# Fitting a minibinder to a mixed nonpolar and charged surface on Cmr5

How do you cover exposed leucines and prolines while satisfying the charged side chains right beside them? That is the problem at this mostly helical site on Cmr5, a CRISPR type III-B/RAMP module-associated protein from Chloroflexota.

Target sequence: MNPEHNLDYLAAQHAQAIVQSLKADPKKAENTLTKTLGVLQENGVYACFLYLYAREGETGESIVAKMLELFKSLQFPETPNASKKDEVLKYVAEKITADPPRLLLAKEALEQMLIYARYSAKAAQ

Starting 94-residue minibinder: SERERRQDELLAEYSRLKRQKRAAAAAGDFERAIELQRQLSEVYIEIAEVQEESDDPEKIQTARTMLEFARAAGGTLFVDGDLEIGEKAMKAYQ

This is the structural model for those sequences.
Amino acid sequence: MNPEHNLDYLAAQHAQAIVQSLKADPKKAENTLTKTLGVLQENGVYACFLYLYAREGETGESIVAKMLELFKSLQFPETPNASKKDEVLKYVAEKITADPPRLLLAKEALEQMLIYARYSAKAAQ
Amino acid sequence: SERERRQDELLAEYSRLKRQKRAAAAAGDFERAIELQRQLSEVYIEIAEVQEESDDPEKIQTARTMLEFARAAGGTLFVDGDLEIGEKAMKAYQ
Repeated sequence: MNPEHNLDYLAAQHAQAIVQSLKADPKKAENTLTKTLGVLQENGVYACFLYLYAREGETGESIVAKMLELFKSLQFPETPNASKKDEVLKYVAEKITADPPRLLLAKEALEQMLIYARYSAKAAQ
Repeated sequence: SERERRQDELLAEYSRLKRQKRAAAAAGDFERAIELQRQLSEVYIEIAEVQEESDDPEKIQTARTMLEFARAAGGTLFVDGDLEIGEKAMKAYQ
């Protein structure tokens, strides 16, 4: 099996990258990831990105950066830099939300990644 | 269009099955949750096959990526992270 075409592998790989980037405060990371997963599950992908930018500051931007790296691994159209929040939100609306099959893949991949990242942050405490 | 209508029906079916899987897992009915995951994988493949018929190259590329993941997965397209992580978390916190 080719790992770069295994969705579970990619989700786990990027989850570890999130937790590594947030290792200075694993409890804050776990709390942010738990809330982010809830927003994704209840309100969808666009709301998830918006929440991270609106409520989670630098921690949220770090998570967005890894979410965009996951999208690159899924061969989605070229992603903007996470620091350019208006560009990222426009990208998600126009390239992800407006294409329902891509939205489905994005949501499934992000959900798996956030589940793994939440437990990994918990384990790092 | 007929392709779009079929896509909407498949996406609605996916959403329904996903809710049923989450409910089964929450109830501890993991055998049913695993079977629902197999059904979700089948609907996912149908969604990708319908999307591959699009006239938009970016949408075709996404469809082909979805099908590549299905072929690589060997029958468990999306590993059920809730089921696996639940078991691992229970063992880790016992």

Nothing here is measured: structures and binding effects alike are computational predictions. Each mutant is compared with the parent sequence, meaning the best design so far. Residues belong to the binder unless marked as the target's.

## E58V, E68V, L77K and F78M

This mutant is predicted to perform worse than the parent sequence. In helix 3, V58 gives up a salt bridge to target K95 and a backbone hydrogen bond with target R102. Loop residue M78 loses the phenylalanine's packing against target L7 and E108. V68 still meets target H5, and K77 stays unengaged. Either loss could matter, and the pose also shifts.

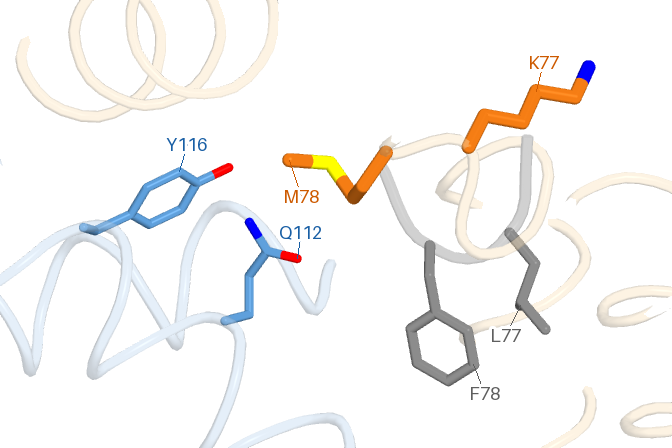
F78M and L77K near target Q112 and Y116, with the old binder overlaid on the new pose (old side chains gray, new orange, target residues blue). Only one of the repeated predictions is pictured each time, with dashes for its possible hydrogen bonds; only those that persist from model to model count as bonds in the text.

## Q51N and Y93F

Predicted binding is judged worse. The shorter N51 in helix 2 still touches target P101 but loses the hydrogen bond to target D99, a plausible cause. Nearby I47 also leaves target P101. Position 93 in helix 4 has no lasting contact either way.

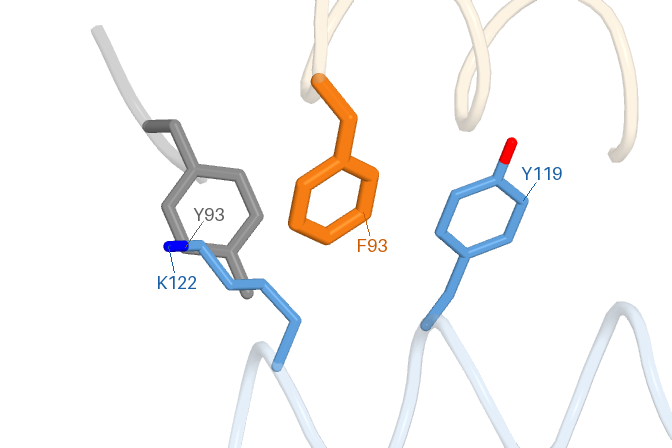
Y93F with target Y119 and K122.

## Q7D, K59R, T65W and E68V

These mutations badly hurt predicted binding. In the parent sequence, Q7 rests against target P101 and T65 hydrogen-bonds to target Q75. Charge at the first site or bulk at the second might be disruptive, but the mutant cannot be placed reliably, so its contacts offer no explanation.

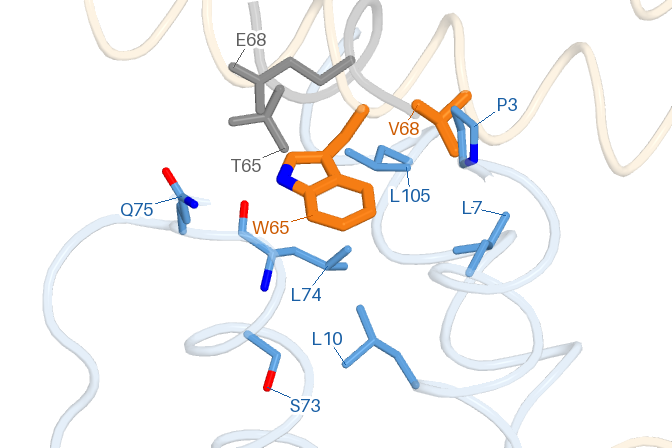
T65W and E68V with target residues including L7, L74, Q75 and L105.

## I34L and Y44W

The modelled interface is plausibly far more stable, and this becomes the parent sequence. In helix 2, Y44 only grazes target L104 and L105, whereas W44 packs against both and against target E108. The larger indole probably covers this nonpolar patch better. Position 34 has no steady contact, making W44 the likelier contributor, though it is not tested alone. T65 also gains packing with target L105.

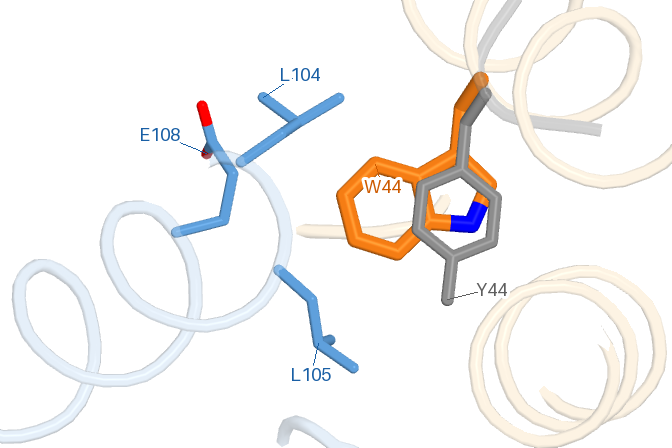
Y44W with target L104, L105 and E108.

## F69T and A73S

With these mutations, the parent sequence is expected to be outperformed, so both carry forward. In helix 3, F69 touches target H5, N6, L7, L10, L74 and L105, while T69 keeps only target L7. S73 makes no steady contact, and A72 gains target N6. The contacts do not readily explain the improvement.

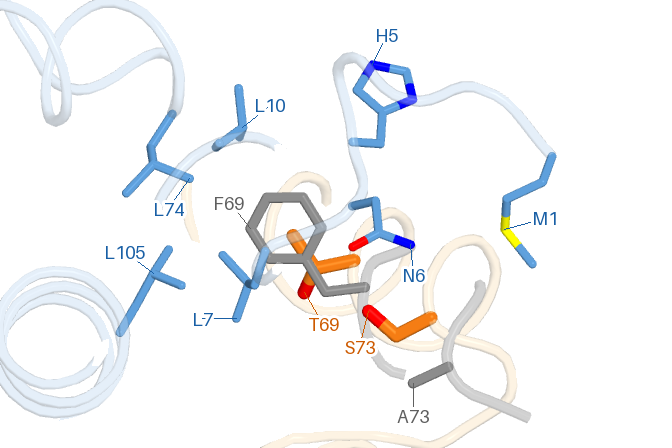
F69T and A73S with target residues including H5, N6, L7 and L74.

## S15A and E68L

Computed binding appears essentially unaffected, so the parent sequence stays. Position 15 in helix 1 remains unengaged. In helix 3, leucine lies against target H5 as E68 does, suggesting this contact needs no negative charge.

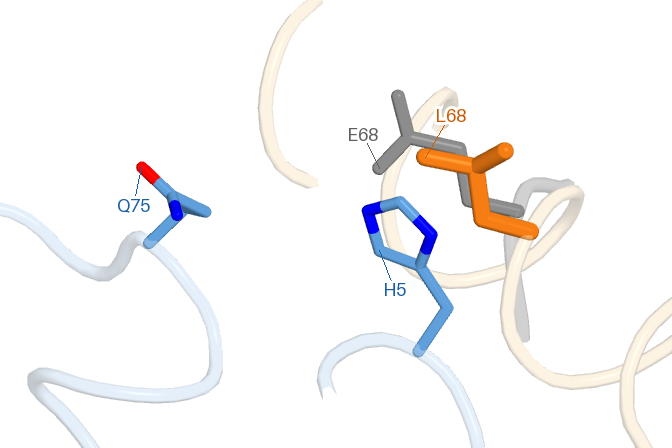
E68L with target H5 and Q75.

## L11F and S73T

This mutant performs far worse than the parent sequence in the prediction. F11 in helix 1 retains target P100 and L104, and T73 gains target L7, but the pose shifts and Q7 loses target P101. Extra bulk at either position may prevent the binder from seating as before.

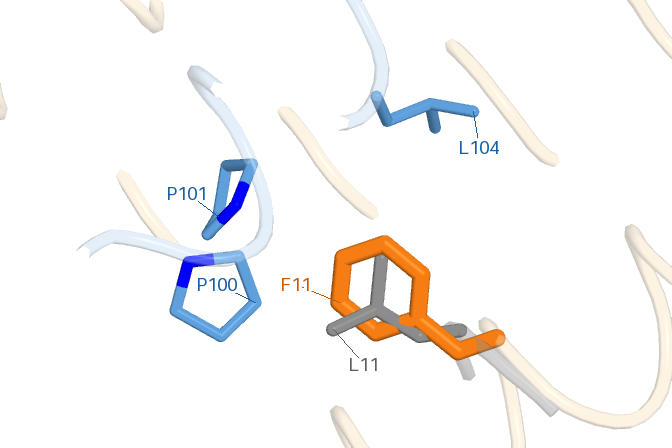
L11F with target P100, P101 and L104.

## Y14L and R71Q

Against the parent sequence, modelled binding is judged far worse. Y14 in helix 1 packs against target L104 and E108 and hydrogen-bonds to that glutamate. Leucine, lacking both ring and hydroxyl, keeps only target L104. R22 also loses its salt bridge to target E111, and K18 ends up near the like-charged target K107. These changes probably outweigh losing R71's glancing contact with target M1.

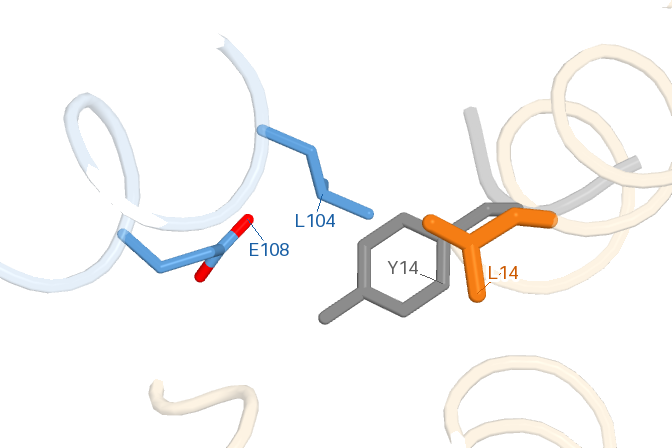
Y14L with target L104 and E108.

## Q37K and E68L

The pair is roughly neutral for predicted binding and is not kept. Position 37 in helix 2 engages the target with neither side chain, and L68 again preserves packing against target H5.

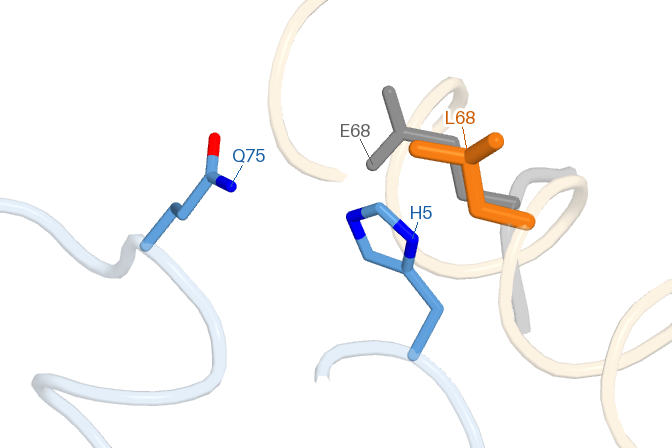
E68L beside target H5 and Q75.

## Q7N and E68R

The computed interface is plausibly less stable. Shortening Q7 in helix 1 leaves it only brushing target P101. R68 keeps target H5 and adds a hydrogen bond to target Q75, as does Q61. Reduced coverage of the proline may outweigh those bonds, although arginine could carry its own cost.

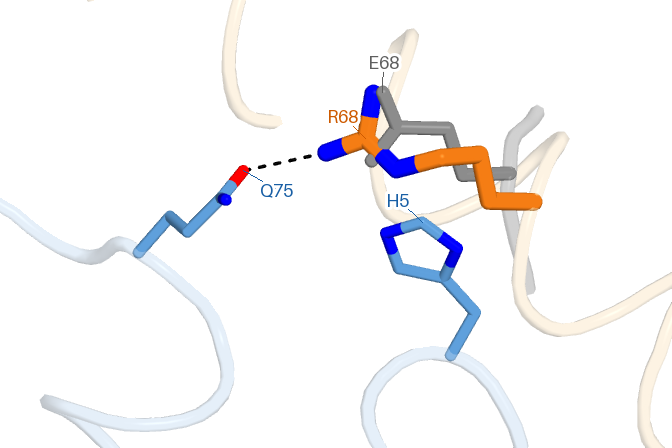
E68R with target H5 and Q75.

## W44Y and A72G

If these mutations go ahead, the parent sequence is predicted to be the better binder. Y44 keeps target L104 but loses packing against target L105 and E108, which supports the case for tryptophan. However, G72 also trades packing against target M1, H5 and N6 for a backbone hydrogen bond to that asparagine, and glycine may loosen helix 3.

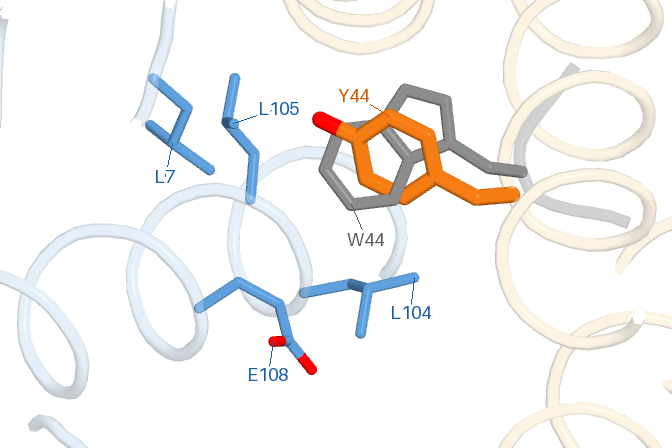
W44Y with target L7, L104, L105 and E108.

## A72H and V79L

Modelled binding appears about unchanged, and neither mutation is kept. H72 retains target N6 but drops target M1 and H5. Loop residue L79 loses the backbone hydrogen bond to target Q112 and merely skims target I115. These contacts seem to be dispensable.

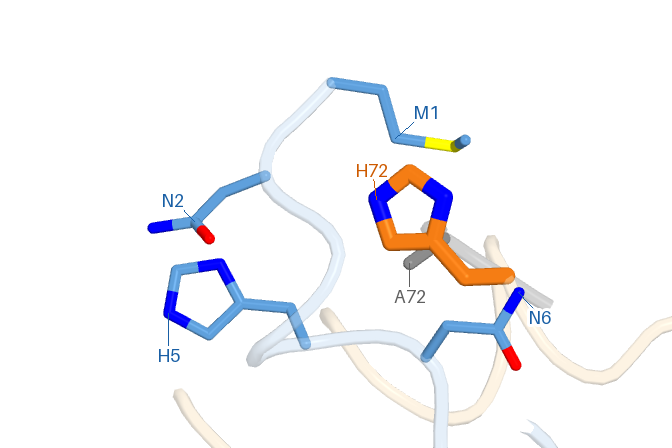
A72H with target M1, N2, H5 and N6.

## R22M and I47L

The mutant is predicted to perform worse than the parent sequence. Uncharged M22 in helix 1 cannot replace arginine's salt bridge to target E111. Since L47 in helix 2 still meets target P101, the missing charge pair is the likelier cause.

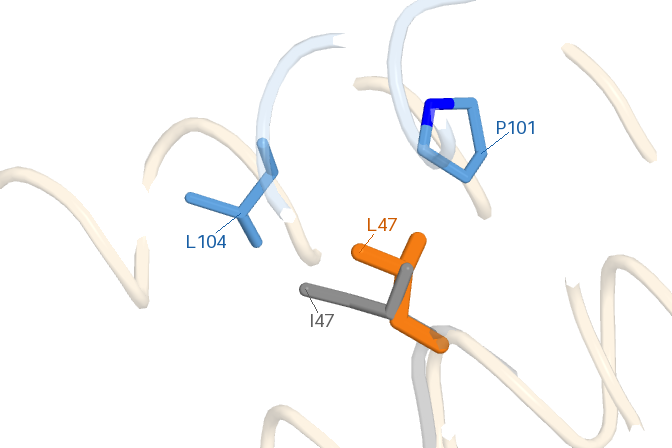
I47L with target P101 and L104.

## E68L and V79P

Computed binding is judged equivalent, and the parent sequence stays. L68 holds target H5, while P79, which has no backbone NH, loses the hydrogen bond to target Q112. Elsewhere, T69 leaves target L7 and Q61 gains a hydrogen bond to target Q75, so small effects may cancel.

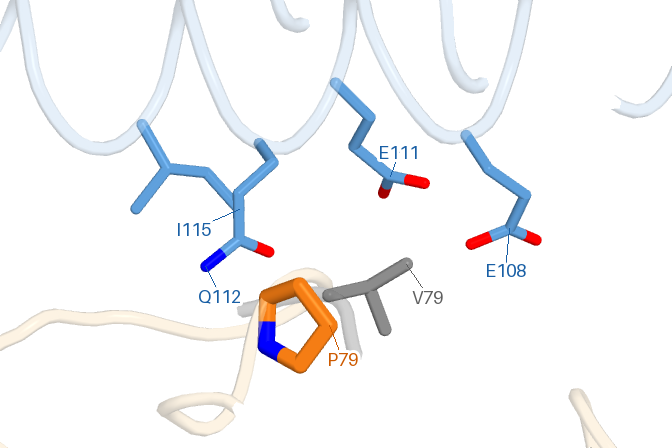
V79P with target E108, E111, Q112 and I115.

## W44F and E68R

This pair hurts predicted binding. F44 covers target L104 and L105 but misses target E108, again suggesting that the indole's reach matters. R68 hydrogen-bonds to target Q75, yet both mutants containing it so far fare worse, so it may share the blame.

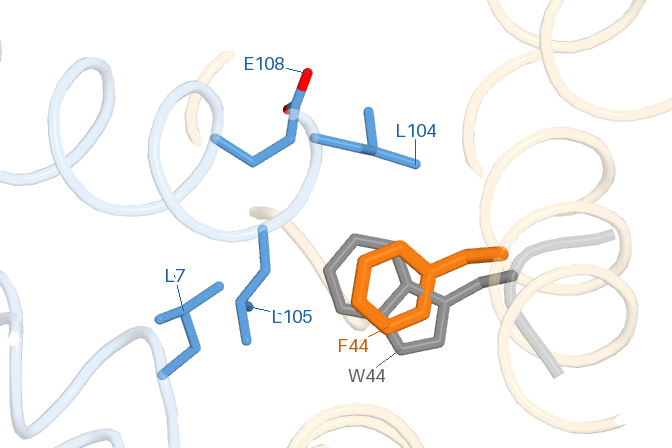
W44F with target L7, L104, L105 and E108.

## R71L and L77Y

The modelled interface is plausibly as stable as before, and the pair is set aside. Position 71 in helix 3 still only grazes target M1. In the loop, Y77 exchanges a faint contact with target L7 for packing against target Q112, without evident benefit.

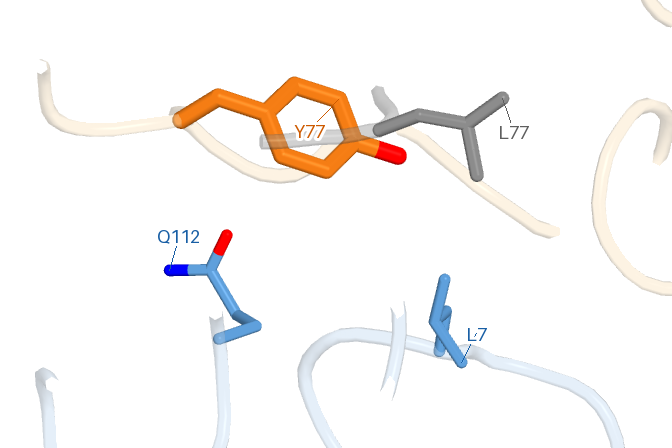
L77Y near target L7 and Q112, with the old binder overlaid on the new pose.

## L11K, Q51F, A72E and L77E

Predicted binding appears greatly diminished. No dependable pose emerges, so any explanation is tentative. K11 puts charge where leucine covers target P100 and L104, and F51 cannot supply the side-chain hydrogen bond to target D99. The glutamates add charge at positions that previously face the target's N-terminal region.

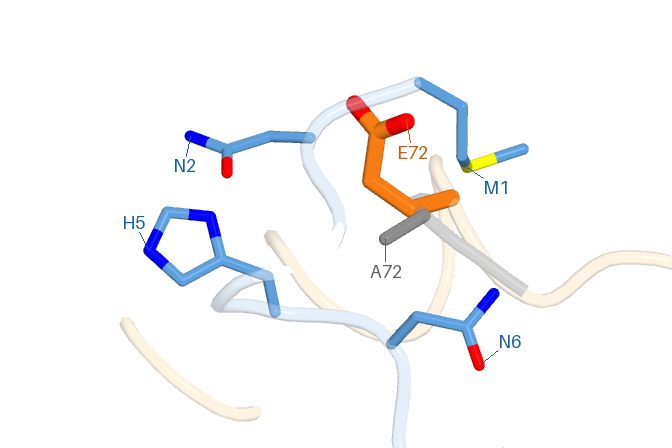
A72E near target M1, N2, H5 and N6, with the mutant overlaid on the earlier design's pose.

## Q7I, R38K, Q51H and V79P

This mutant is predicted to perform better and becomes the parent sequence. I7 offers target P101 a fully nonpolar side chain, while H51 preserves both packing against that proline and the hydrogen bond to target D99. K38 in helix 2 has no steady contact, and P79 gives up the bond to target Q112. A better fit around the target proline is plausible, but no mutation is isolated.

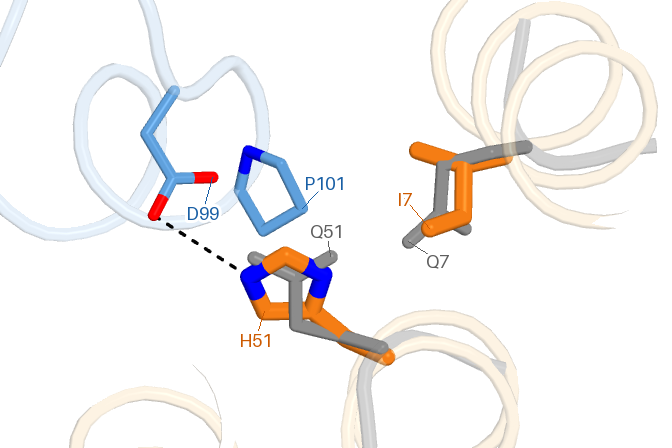
Q51H and Q7I with target D99 and P101.

## F78I and L83F

Predicted binding is judged equivalent, so neither mutation is kept. Loop residue I78 loses target L7 and only brushes target Q112, while F83 in helix 4 loses target I115. Apparently neither original contact is essential here.

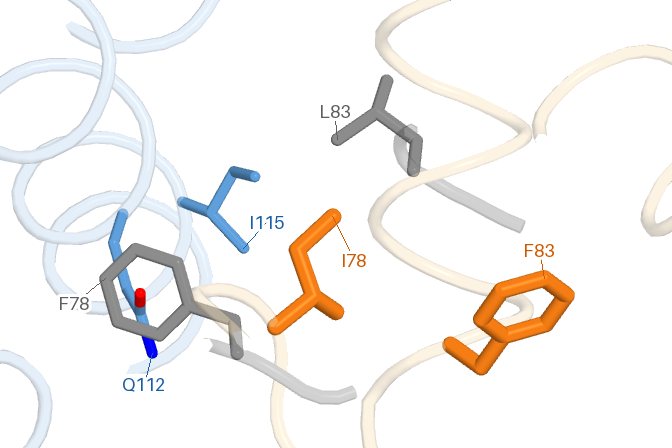
F78I and L83F near target Q112 and I115, with the old binder overlaid on the new pose.

## The resulting design

The best design carries Q7I, I34L, R38K, Y44W, Q51H, F69T, A73S and V79P. It is predicted to bind far better than the start, with a confidently modelled interface.

Final sequence: SERERRIDELLAEYSRLKRQKRAAAAAGDFERALELQKQLSEVWIEIAEVHEESDDPEKIQTARTMLETARASGGTLFPDGDLEIGEKAMKAYQ

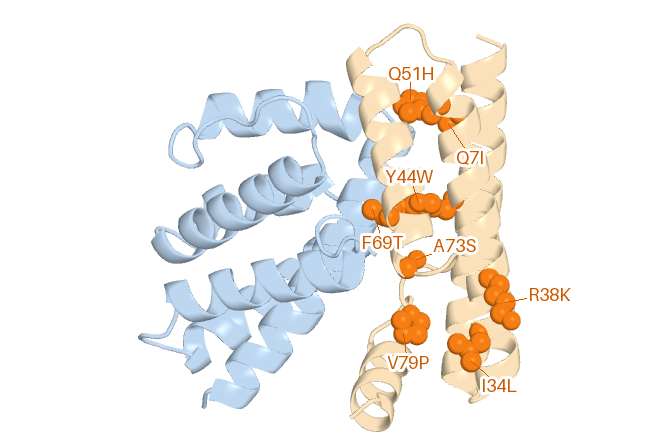
The final complex, with the target pale blue, the binder pale orange and side chains that differ from the start as orange spheres.

## What this target wants

The predictions favor fitted nonpolar coverage of target P100, P101, L104 and L105: tryptophan at binder position 44, leucine at 11 and isoleucine at 7, supported by I47 and M66. Around that patch, they favor polar partners for the target's charges: Y14 and K18 for target E108, R22 for target E111, histidine or glutamine at 51 for target D99, and E58 for target K95.

Position 69 accepts a small threonine, 68 tolerates leucine, and loop position 79 is permissive. Because mutations come in groups, individual preferences remain inferences. With that caution, the predictions argue against smaller rings at 44, bulk or charge at 11, shorter polar side chains at 7 and 51, arginine at 68, and removing the polar groups at 14 and 22.